# Substitutions in a minibinder against flagellar FliJ

The target is the flagellar protein FliJ from Comamonadaceae.

Target sequence: MNTTSTKAPAPTRDVDVRGFVYALEPVRQRQQWRMDKLMASLARAQQALAETQARMNEVQAMHDEQASKAGQALVQRMDPGAHRAALGFLTHLRDQWRALDAKRKEQLADRDQLRKDCMALQLRLDGMTQHKEDALTQYADEVRQRNSNEQDRDWLARSAGARGRNVGPSQ

Starting minibinder sequence: DEIAKELKRIEAAIKALKKVIKQLKKQLKRVGKDPDKPDKRRYLKIYIKAFKEILEEIKEEKKDLERRKRRDRRD

Predicted complex (target, then binder):
């Protein structure tokens, strides 16, 4: 049977931690800045890849439309010069598509490398975040110990004062 | 001089990182004697590796700033 008091509270709720200073906070901030820049680079790489793919789709659609028109014109009425020009244009579109496909492959490799870099940097940040939380917990434990020692001293001082009063009876 | 101020901050960060890495290595030795905490031992190894990598990056930043400081001195 689970108790209703087993909720996992923050380890610092019962103490004042306003004096806590994380020694590596400037280092953590630098790593966070690097992460922010890296995530921005990844977003730009993802957008560039999407734009290249959209352009490839447009070139493919133009190629398919022109191929259909050229086939219809050939069947109905043939002009050798117009047919040769149509084939040249189709070849141009195919070459353009190939150039875009090569660019897309490069963009994929760049994006994949940026993803790997983001994952590695996130692991460093997770380690620093966990270390900061551990340091905060240790600070809270030190505060608890100081508070306990102060209570013990106050308790002893009250006991010593009470004995002194009782020892000196009137008269 | 901003470069001199940044060098002081970097030197303080290097000192603090070395201290933290030393403390984590001590914790790893204590946990390594307790067979009931294999996950804690694994996480400590990951943290130590991560902080060592950061330390080396900051050392390279220090070298770059020292080169820039030498270029900026005219006298």
């Amino acid at each position: 049977m689970n108790t209703t008091s087993t909720k996992a509270p923050a380890p610092t709720r019962d103490v004042d931690v306003r004096g806590f200073v994380y020694a590596l906070e400037p280092v953590r901030q630098r790593q966070q800045w690097r992460m922010d820049k890296l995530m921005a680079s990844l977003a730009r790489a993802q957008q560039a890849l999407a734009e290249t793919q959209a352009r490839m789709n447009e070139v493919q659609a133009m190629h398919d439309e022109q191929a259909s028109k050229a086939g219809q014109a050939l069947v109905q009425r043939m002009d050798p010069g117009a047919h040769r020009a149509a084939l040249g244009f189709l070849t141009h579109l195919r070459d353009q598509w190939r150039a875009l496909d090569a660019k897309r492959k490069e963009q994929l490799a760049d994006r994949d490398q940026l993803r790997k870099d983001c994952m590695a940097l996130q692991l460093r940040l997770d380690g620093m975040t966990q270390h900061k939380e551990d340091a905060l917990t240790q600070y809270a434990d030190e505060v608890r110990q100081r508070n306990s020692n102060e209570q013990d001293r106050d308790w002893l001082a009250r006991s010593a004062g009470a004995r002194g009063r009782n020892v000196g009876p009137s008269q | 001089d901003e470069i001199a101020k940044e060098l002081k901050r970097i030197e303080a960060a290097i000192k603090a990182l070395k201290k933290v890495i030393k403390q984590l290595k001590k914790q790893l030795k204590r946990v390594g004697k307790d067979p009931d905490k294999p996950d804690k031992r694994r996480y400590l190894k990951i943290y130590i590796k991560a902080f060592k990598e950061i330390l080396e990056e900051i050392k390279e930043e220090k070298k770059d700033l020292e080169r820039r400081k030498r270029r900026d001195r005219r006298d």

All structures and effects on binding described here are computational predictions, and none has been measured.

## E53D

What happens when E53, in the binder's second helix, becomes the shorter aspartate?

This candidate is predicted to bind about as well as the starting design. E53 forms a salt bridge with the target's R124, whereas D53 only grazes that arginine. The binder's E57 also pairs with R124, which may explain why the loss is tolerated. The starting design remains the running best.

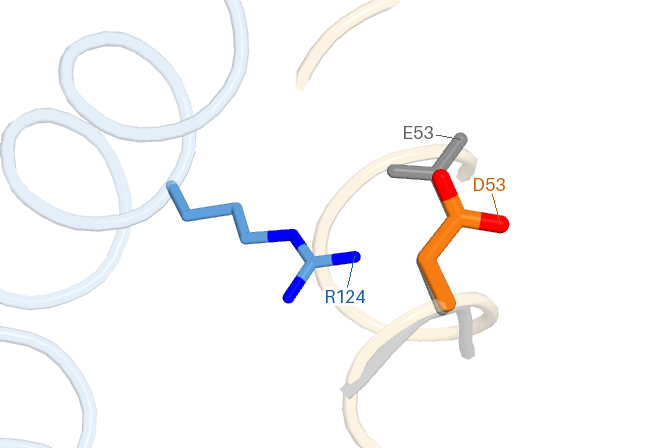
E53D beside R124, with the old side chain in gray, the new one in orange and the target's residues in blue. The close-ups each come from a single predicted structure, whose polar contacts are dashed; the text follows the consensus of the predictions, so the two can differ.

## E61D

How does the same shortening play out at E61, farther along that helix?

Predicted affinity is essentially unchanged. E61 lies at the fringe of the target's R30 and R34, and D61 keeps only a faint contact with R30. There seems to be little here to lose, and the substitution is not kept.

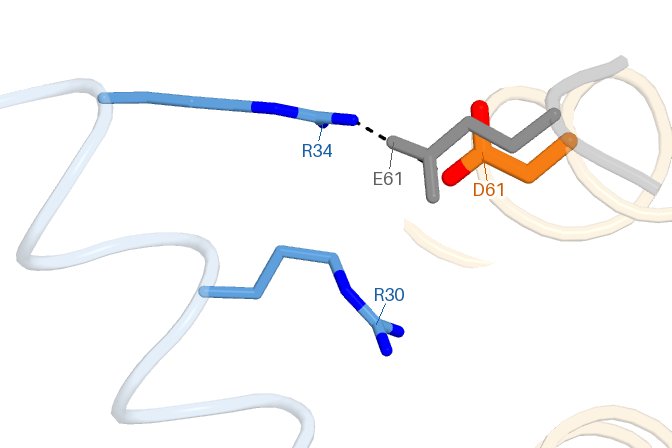
E61D with the target's R30 and R34.

## I54Q

What does a polar glutamine do in place of I54, in the second helix?

The substitution is predicted to be harmless. I54 rests against the target's Q31, R124 and M128. Q54 stays against the first two and adds a hydrogen bond to Q31, but loses M128, while the binder's I58 loses V27. The hydrogen bond may offset the lost hydrophobic contact. The running best keeps I54.

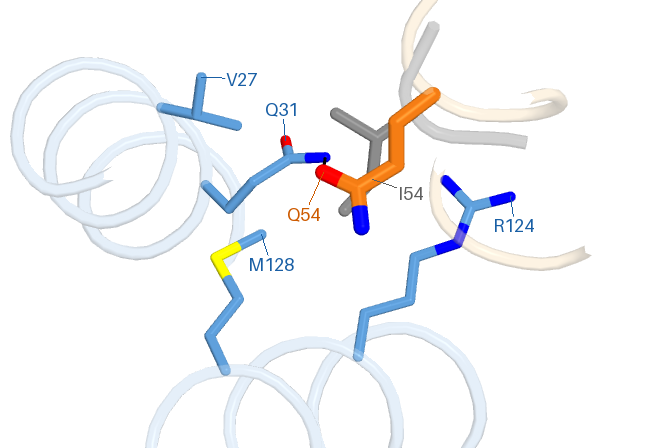
I54Q with the target's V27, Q31, R124 and M128.

## E61M

What if binder position 61 carries an uncharged methionine?

The candidate is predicted to bind neither better nor worse. M61 lies against the target's R30, which glutamate only brushes, but elsewhere the binder's F51 loses H131 and I58 loses V27, while A16 gains L24 and Y47 gains D126. These exchanges bring no net benefit, so E61 stays.

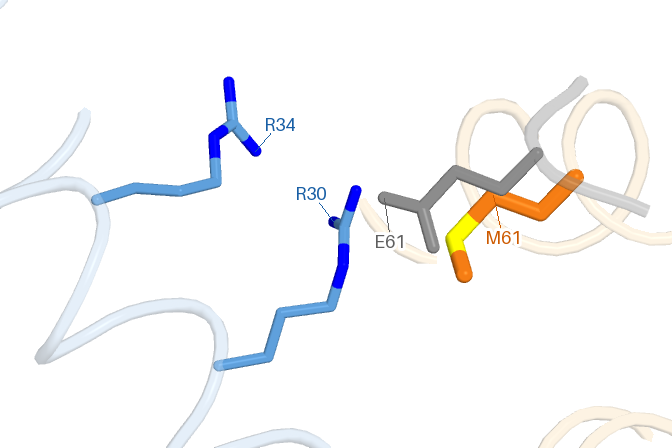
E61M with the target's R30 and R34.

## E6N

How does the binder fare with asparagine replacing E6, early in its first helix?

Predicted affinity stays about level. E6 forms a salt bridge with the target's R30, while the shorter, neutral N6 makes no lasting contact with FliJ. This ion pair appears dispensable, perhaps because water competes for charges at the edge of an interface. The substitution is left behind.

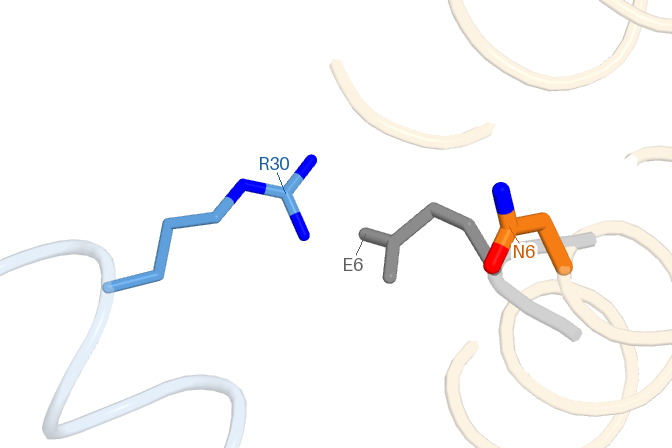
E6N with the target's R30.

## Y47D

What follows from exchanging Y47, in the second helix, for aspartate?

The result is a poorer predicted binder. Y47 lays its ring against the target's G127 and Q130. Glycine has no side chain, so it leaves a patch of helix that a broad ring can cover. With D47 the binder cannot be placed reliably, so its new contacts are unknown, but a small, charged group is probably a poor cover for that patch. Y47 stays.

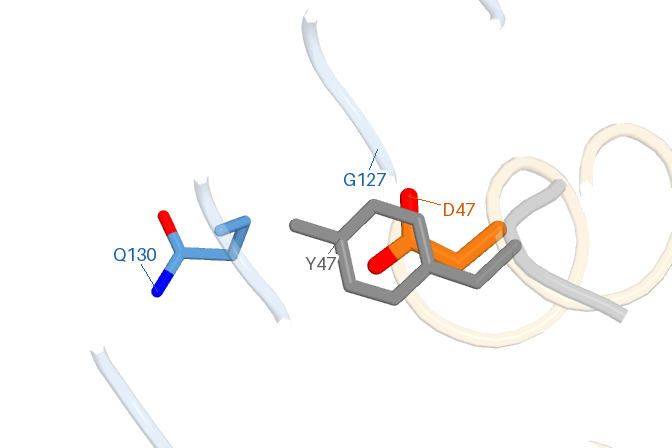
Y47D with the target's G127 and Q130.

## K8R

Does it matter whether position 8, in the first helix, is lysine or arginine?

The swap is predicted to be neutral for binding. Both side chains are positive, and neither holds a contact with FliJ. The binder's Y47 picks up a contact with the target's D126, without evident benefit. The running best is still the starting design.

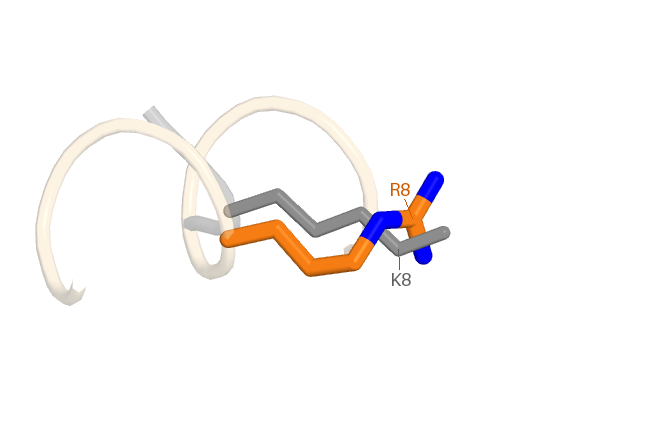
K8R, with no target residue near enough to be drawn.

## F51S

What is the effect of serine in place of F51, in the second helix?

The candidate is predicted to bind far worse. F51 sits against the target's G127, M128 and H131, where its ring can bury nonpolar surface. The serine variant has no dependable modelled position on FliJ. A small polar side chain presumably leaves this central site unfilled, and F51 is retained.

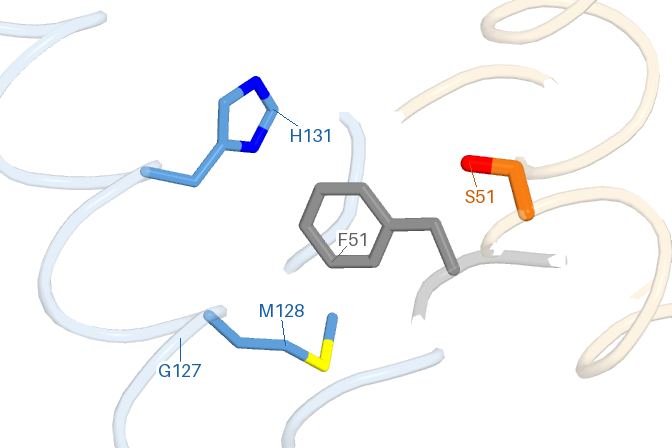
F51S with the target's G127, M128 and H131.

## A13Q

What happens when A13, in the first helix, grows into glutamine?

This substitution is predicted to strengthen binding. Alanine hardly reaches the target's V27, whereas Q13 settles against it. The binder's A16 also gains L24 and Y47 gains D126, but both contacts have appeared in candidates with no predicted gain. The longer reach at position 13 is therefore the likelier cause. A13Q is carried forward in the new running best.

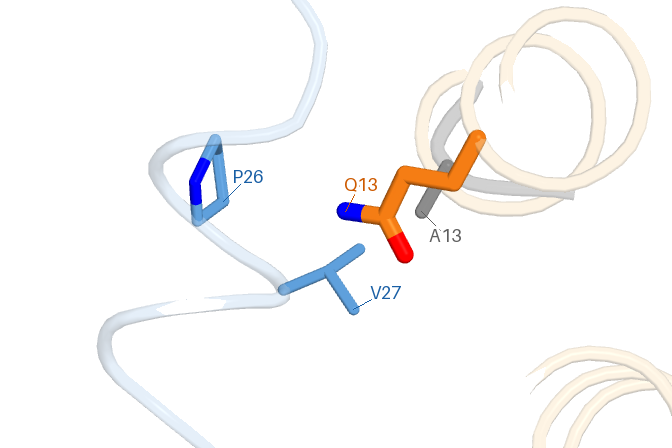
A13Q with the target's P26 and V27.

## E61D again

How does aspartate at position 61 behave in the binder carrying A13Q?

It is again predicted to be harmless. In this running best, E61 forms a salt bridge with the target's R30, and D61 has no persistent contact with FliJ. As at position 6, a bridge to R30 can go without a clear predicted cost. The running best keeps E61.

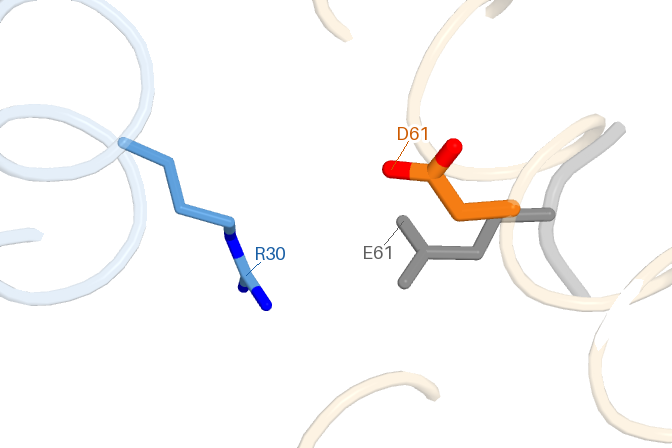
E61D with the target's R30.

## Y43K

What does lysine do in place of Y43, in the second helix?

It makes a better predicted binder. Y43 has no stable contact with FliJ, while K43 forms a salt bridge with the target's D134. One turn along, the binder's Y47 gains a hydrogen bond to D134 and a contact with H131, and leaves D126. In the first helix, L17 gains V27, while A16 loses L24 and V20 loses H131.

The complementary charge and the added contacts of Y47 may both contribute. The running best now carries A13Q/Y43K.

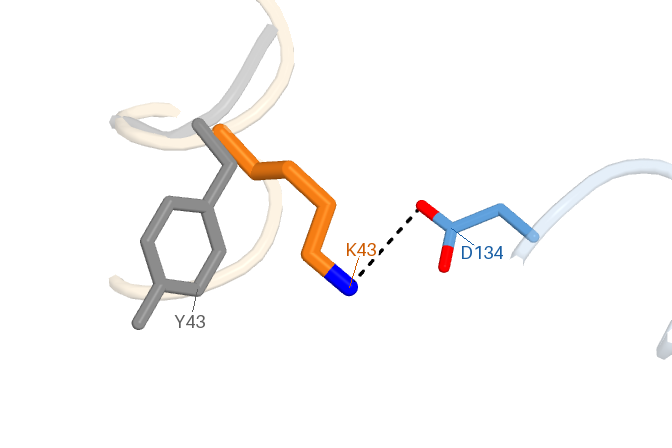
Y43K with the target's D134, with the old binder laid onto the new pose.

## I58F

How does a phenylalanine ring fare at I58, in the second helix?

Predicted affinity is lower. I58 only skims the target's V27 and Q31. F58 presses against V27 and R30, while the binder's E57 loses its close packing with R34. The ring may disturb the neighboring charged side chains, though the contacts do not settle the cause. More contact at one position need not improve the whole interface, and I58 stays.

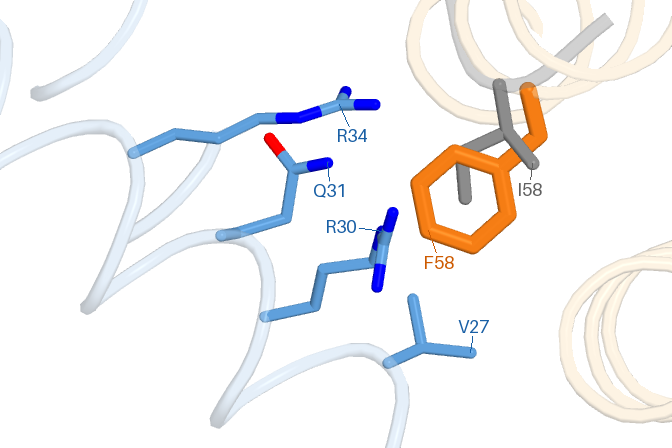
I58F with the target's V27, R30, Q31 and R34.

## K33H

What if K33, in the loop between the binder's helices, becomes histidine?

The candidate is predicted to bind much as the running best does. Neither residue engages FliJ in a sustained way, which fits the lack of effect. The substitution is not carried forward.

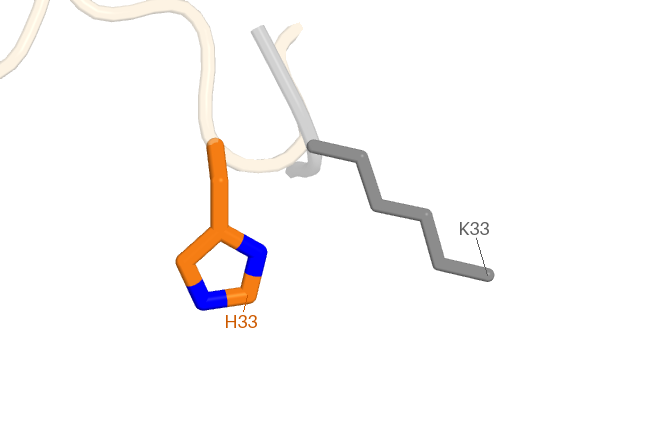
K33H, with no target residue within drawing range.

## L24I

What comes of changing the binder's L24, in the first helix, to its isomer isoleucine?

Predicted affinity hardly moves. Both residues make only glancing contact with the target's H131, so moving the branch point of the side chain probably changes little that FliJ meets. The running best keeps leucine.

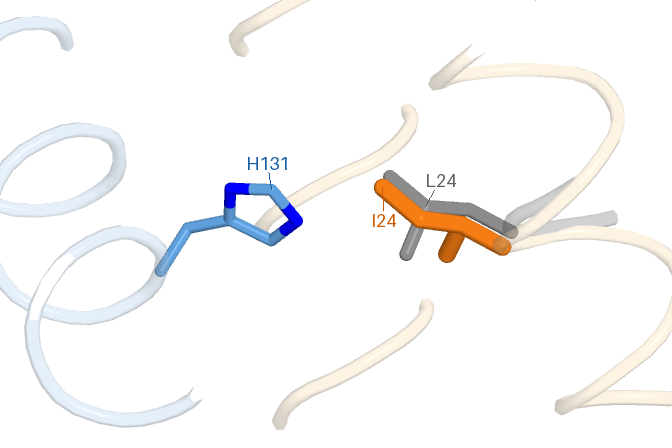
The binder's L24I with the target's H131.

## Q13E

What happens when the binder's Q13 takes on a negative charge as glutamate?

The change is predicted to be neither helpful nor harmful. In the running best, Q13 lies against the target's P26 and V27. E13 keeps both contacts and adds a salt bridge with R30, which the binder's I58 now touches too. Glutamine and glutamate are similar in length, suggesting that reaching P26 and V27 matters more than charge. Q13 stays.

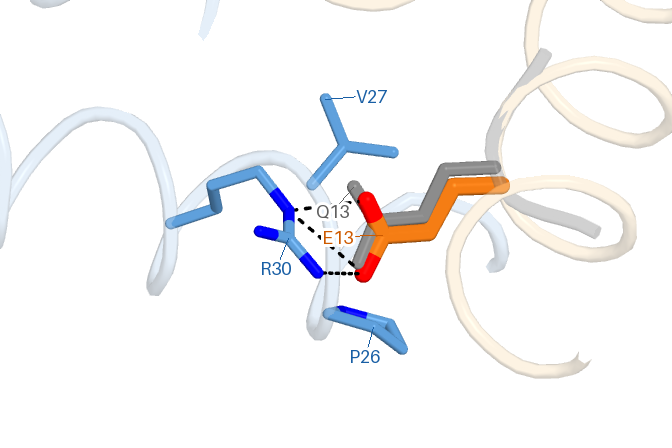
Q13E with the target's P26, V27 and R30.

## F51Q

How does glutamine, longer than serine, fare at binder position 51?

It is predicted to weaken binding greatly. F51 here nestles among the target's L24, M128 and H131, whereas Q51 only brushes R124, G127 and M128. The binder shifts on FliJ, losing the salt bridges from E6 to R30 and from K43 to D134, along with the contact between L17 and V27.

New contacts from the binder's A16, V20 and I46 do not compensate. Two polar replacements of different lengths have fared much worse, which suggests that this site needs nonpolar bulk. F51 stays.

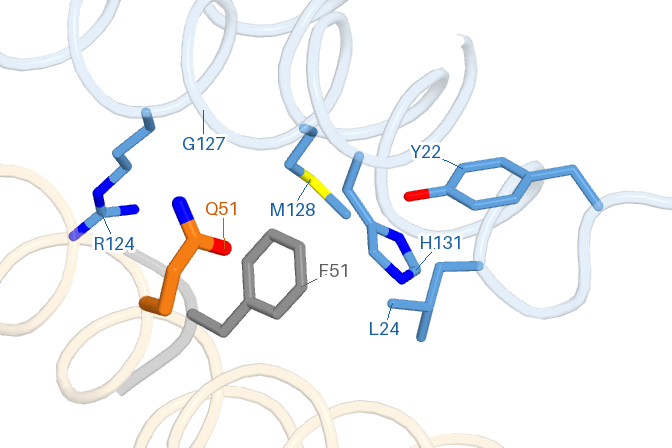
F51Q with the target's Y22, L24, R124, G127, M128 and H131.

## A50M

What does methionine do in place of A50, in the second helix?

The substitution is predicted to be helpful. Alanine touches only the target's R124, while M50 extends across R124, G127 and M128. The binder's Y47 gives up G127 and gains a hydrogen bond to the backbone of H131. E53 and E57 lose close packing with R124 and R34, respectively, but keep their salt bridges.

A flexible, nonpolar side chain probably suits the shallow surface around G127 and covers what alanine cannot reach. A50M joins the running best.

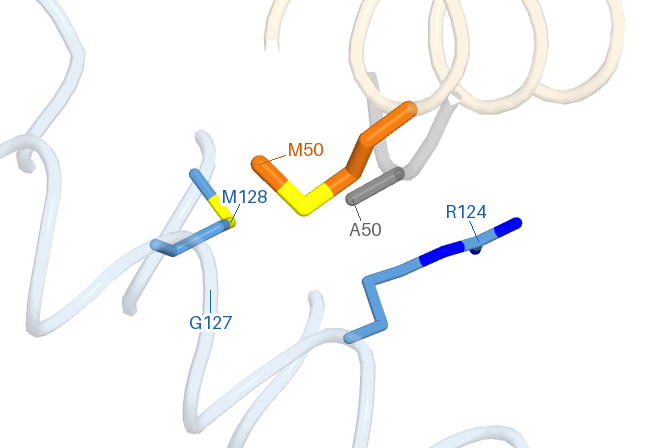
A50M with the target's R124, G127 and M128.

## The final design

The best design overall carries A13Q/Y43K/A50M. It is predicted to bind far better than the starting design, and its interface is modelled with confidence.

Final minibinder sequence: DEIAKELKRIEAQIKALKKVIKQLKKQLKRVGKDPDKPDKRRKLKIYIKMFKEILEEIKEEKKDLERRKRRDRRD

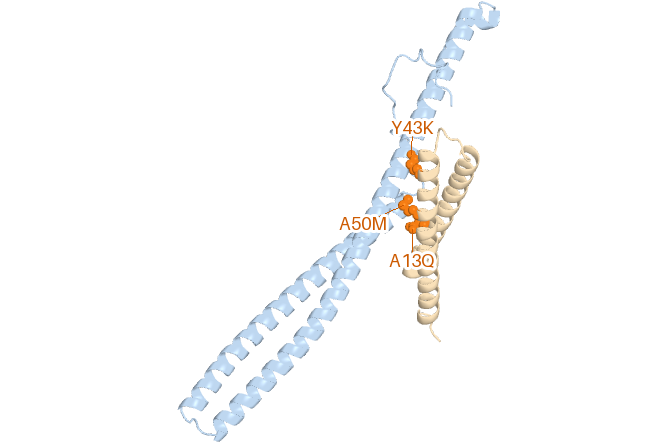
The whole final complex, with the target in pale blue, the binder in pale orange and the side chains that differ from the start as orange spheres.

## What FliJ wants from a binder

The predictions favor large side chains from the binder's second helix against the target's surface from R124 to H131. Position 51 is the most sensitive of those tested, with phenylalanine favored against the target's L24, M128 and H131. Methionine at 50 covers R124, G127 and M128. Tyrosine at 47 lies along Q130 and H131 and hydrogen bonds to their backbone and to D134. Position 54 accepts either isoleucine or glutamine.

On the first helix, the predictions favor a side chain at 13 long enough to reach the target's P26 and V27, with glutamine and glutamate doing about equally well. The binder's L17 and V20 add hydrophobic contact with the target's L24, though neither was varied.

Among charged contacts, the predicted gain comes with lysine at 43, facing the target's D134. The salt bridges from the binder's E6, E53 and E61 each appear dispensable when removed singly, and adding another to R30 brings no predicted benefit.

The predictions argue against aspartate at 47, phenylalanine at 58 and, most strongly, polar replacements such as serine or glutamine at 51.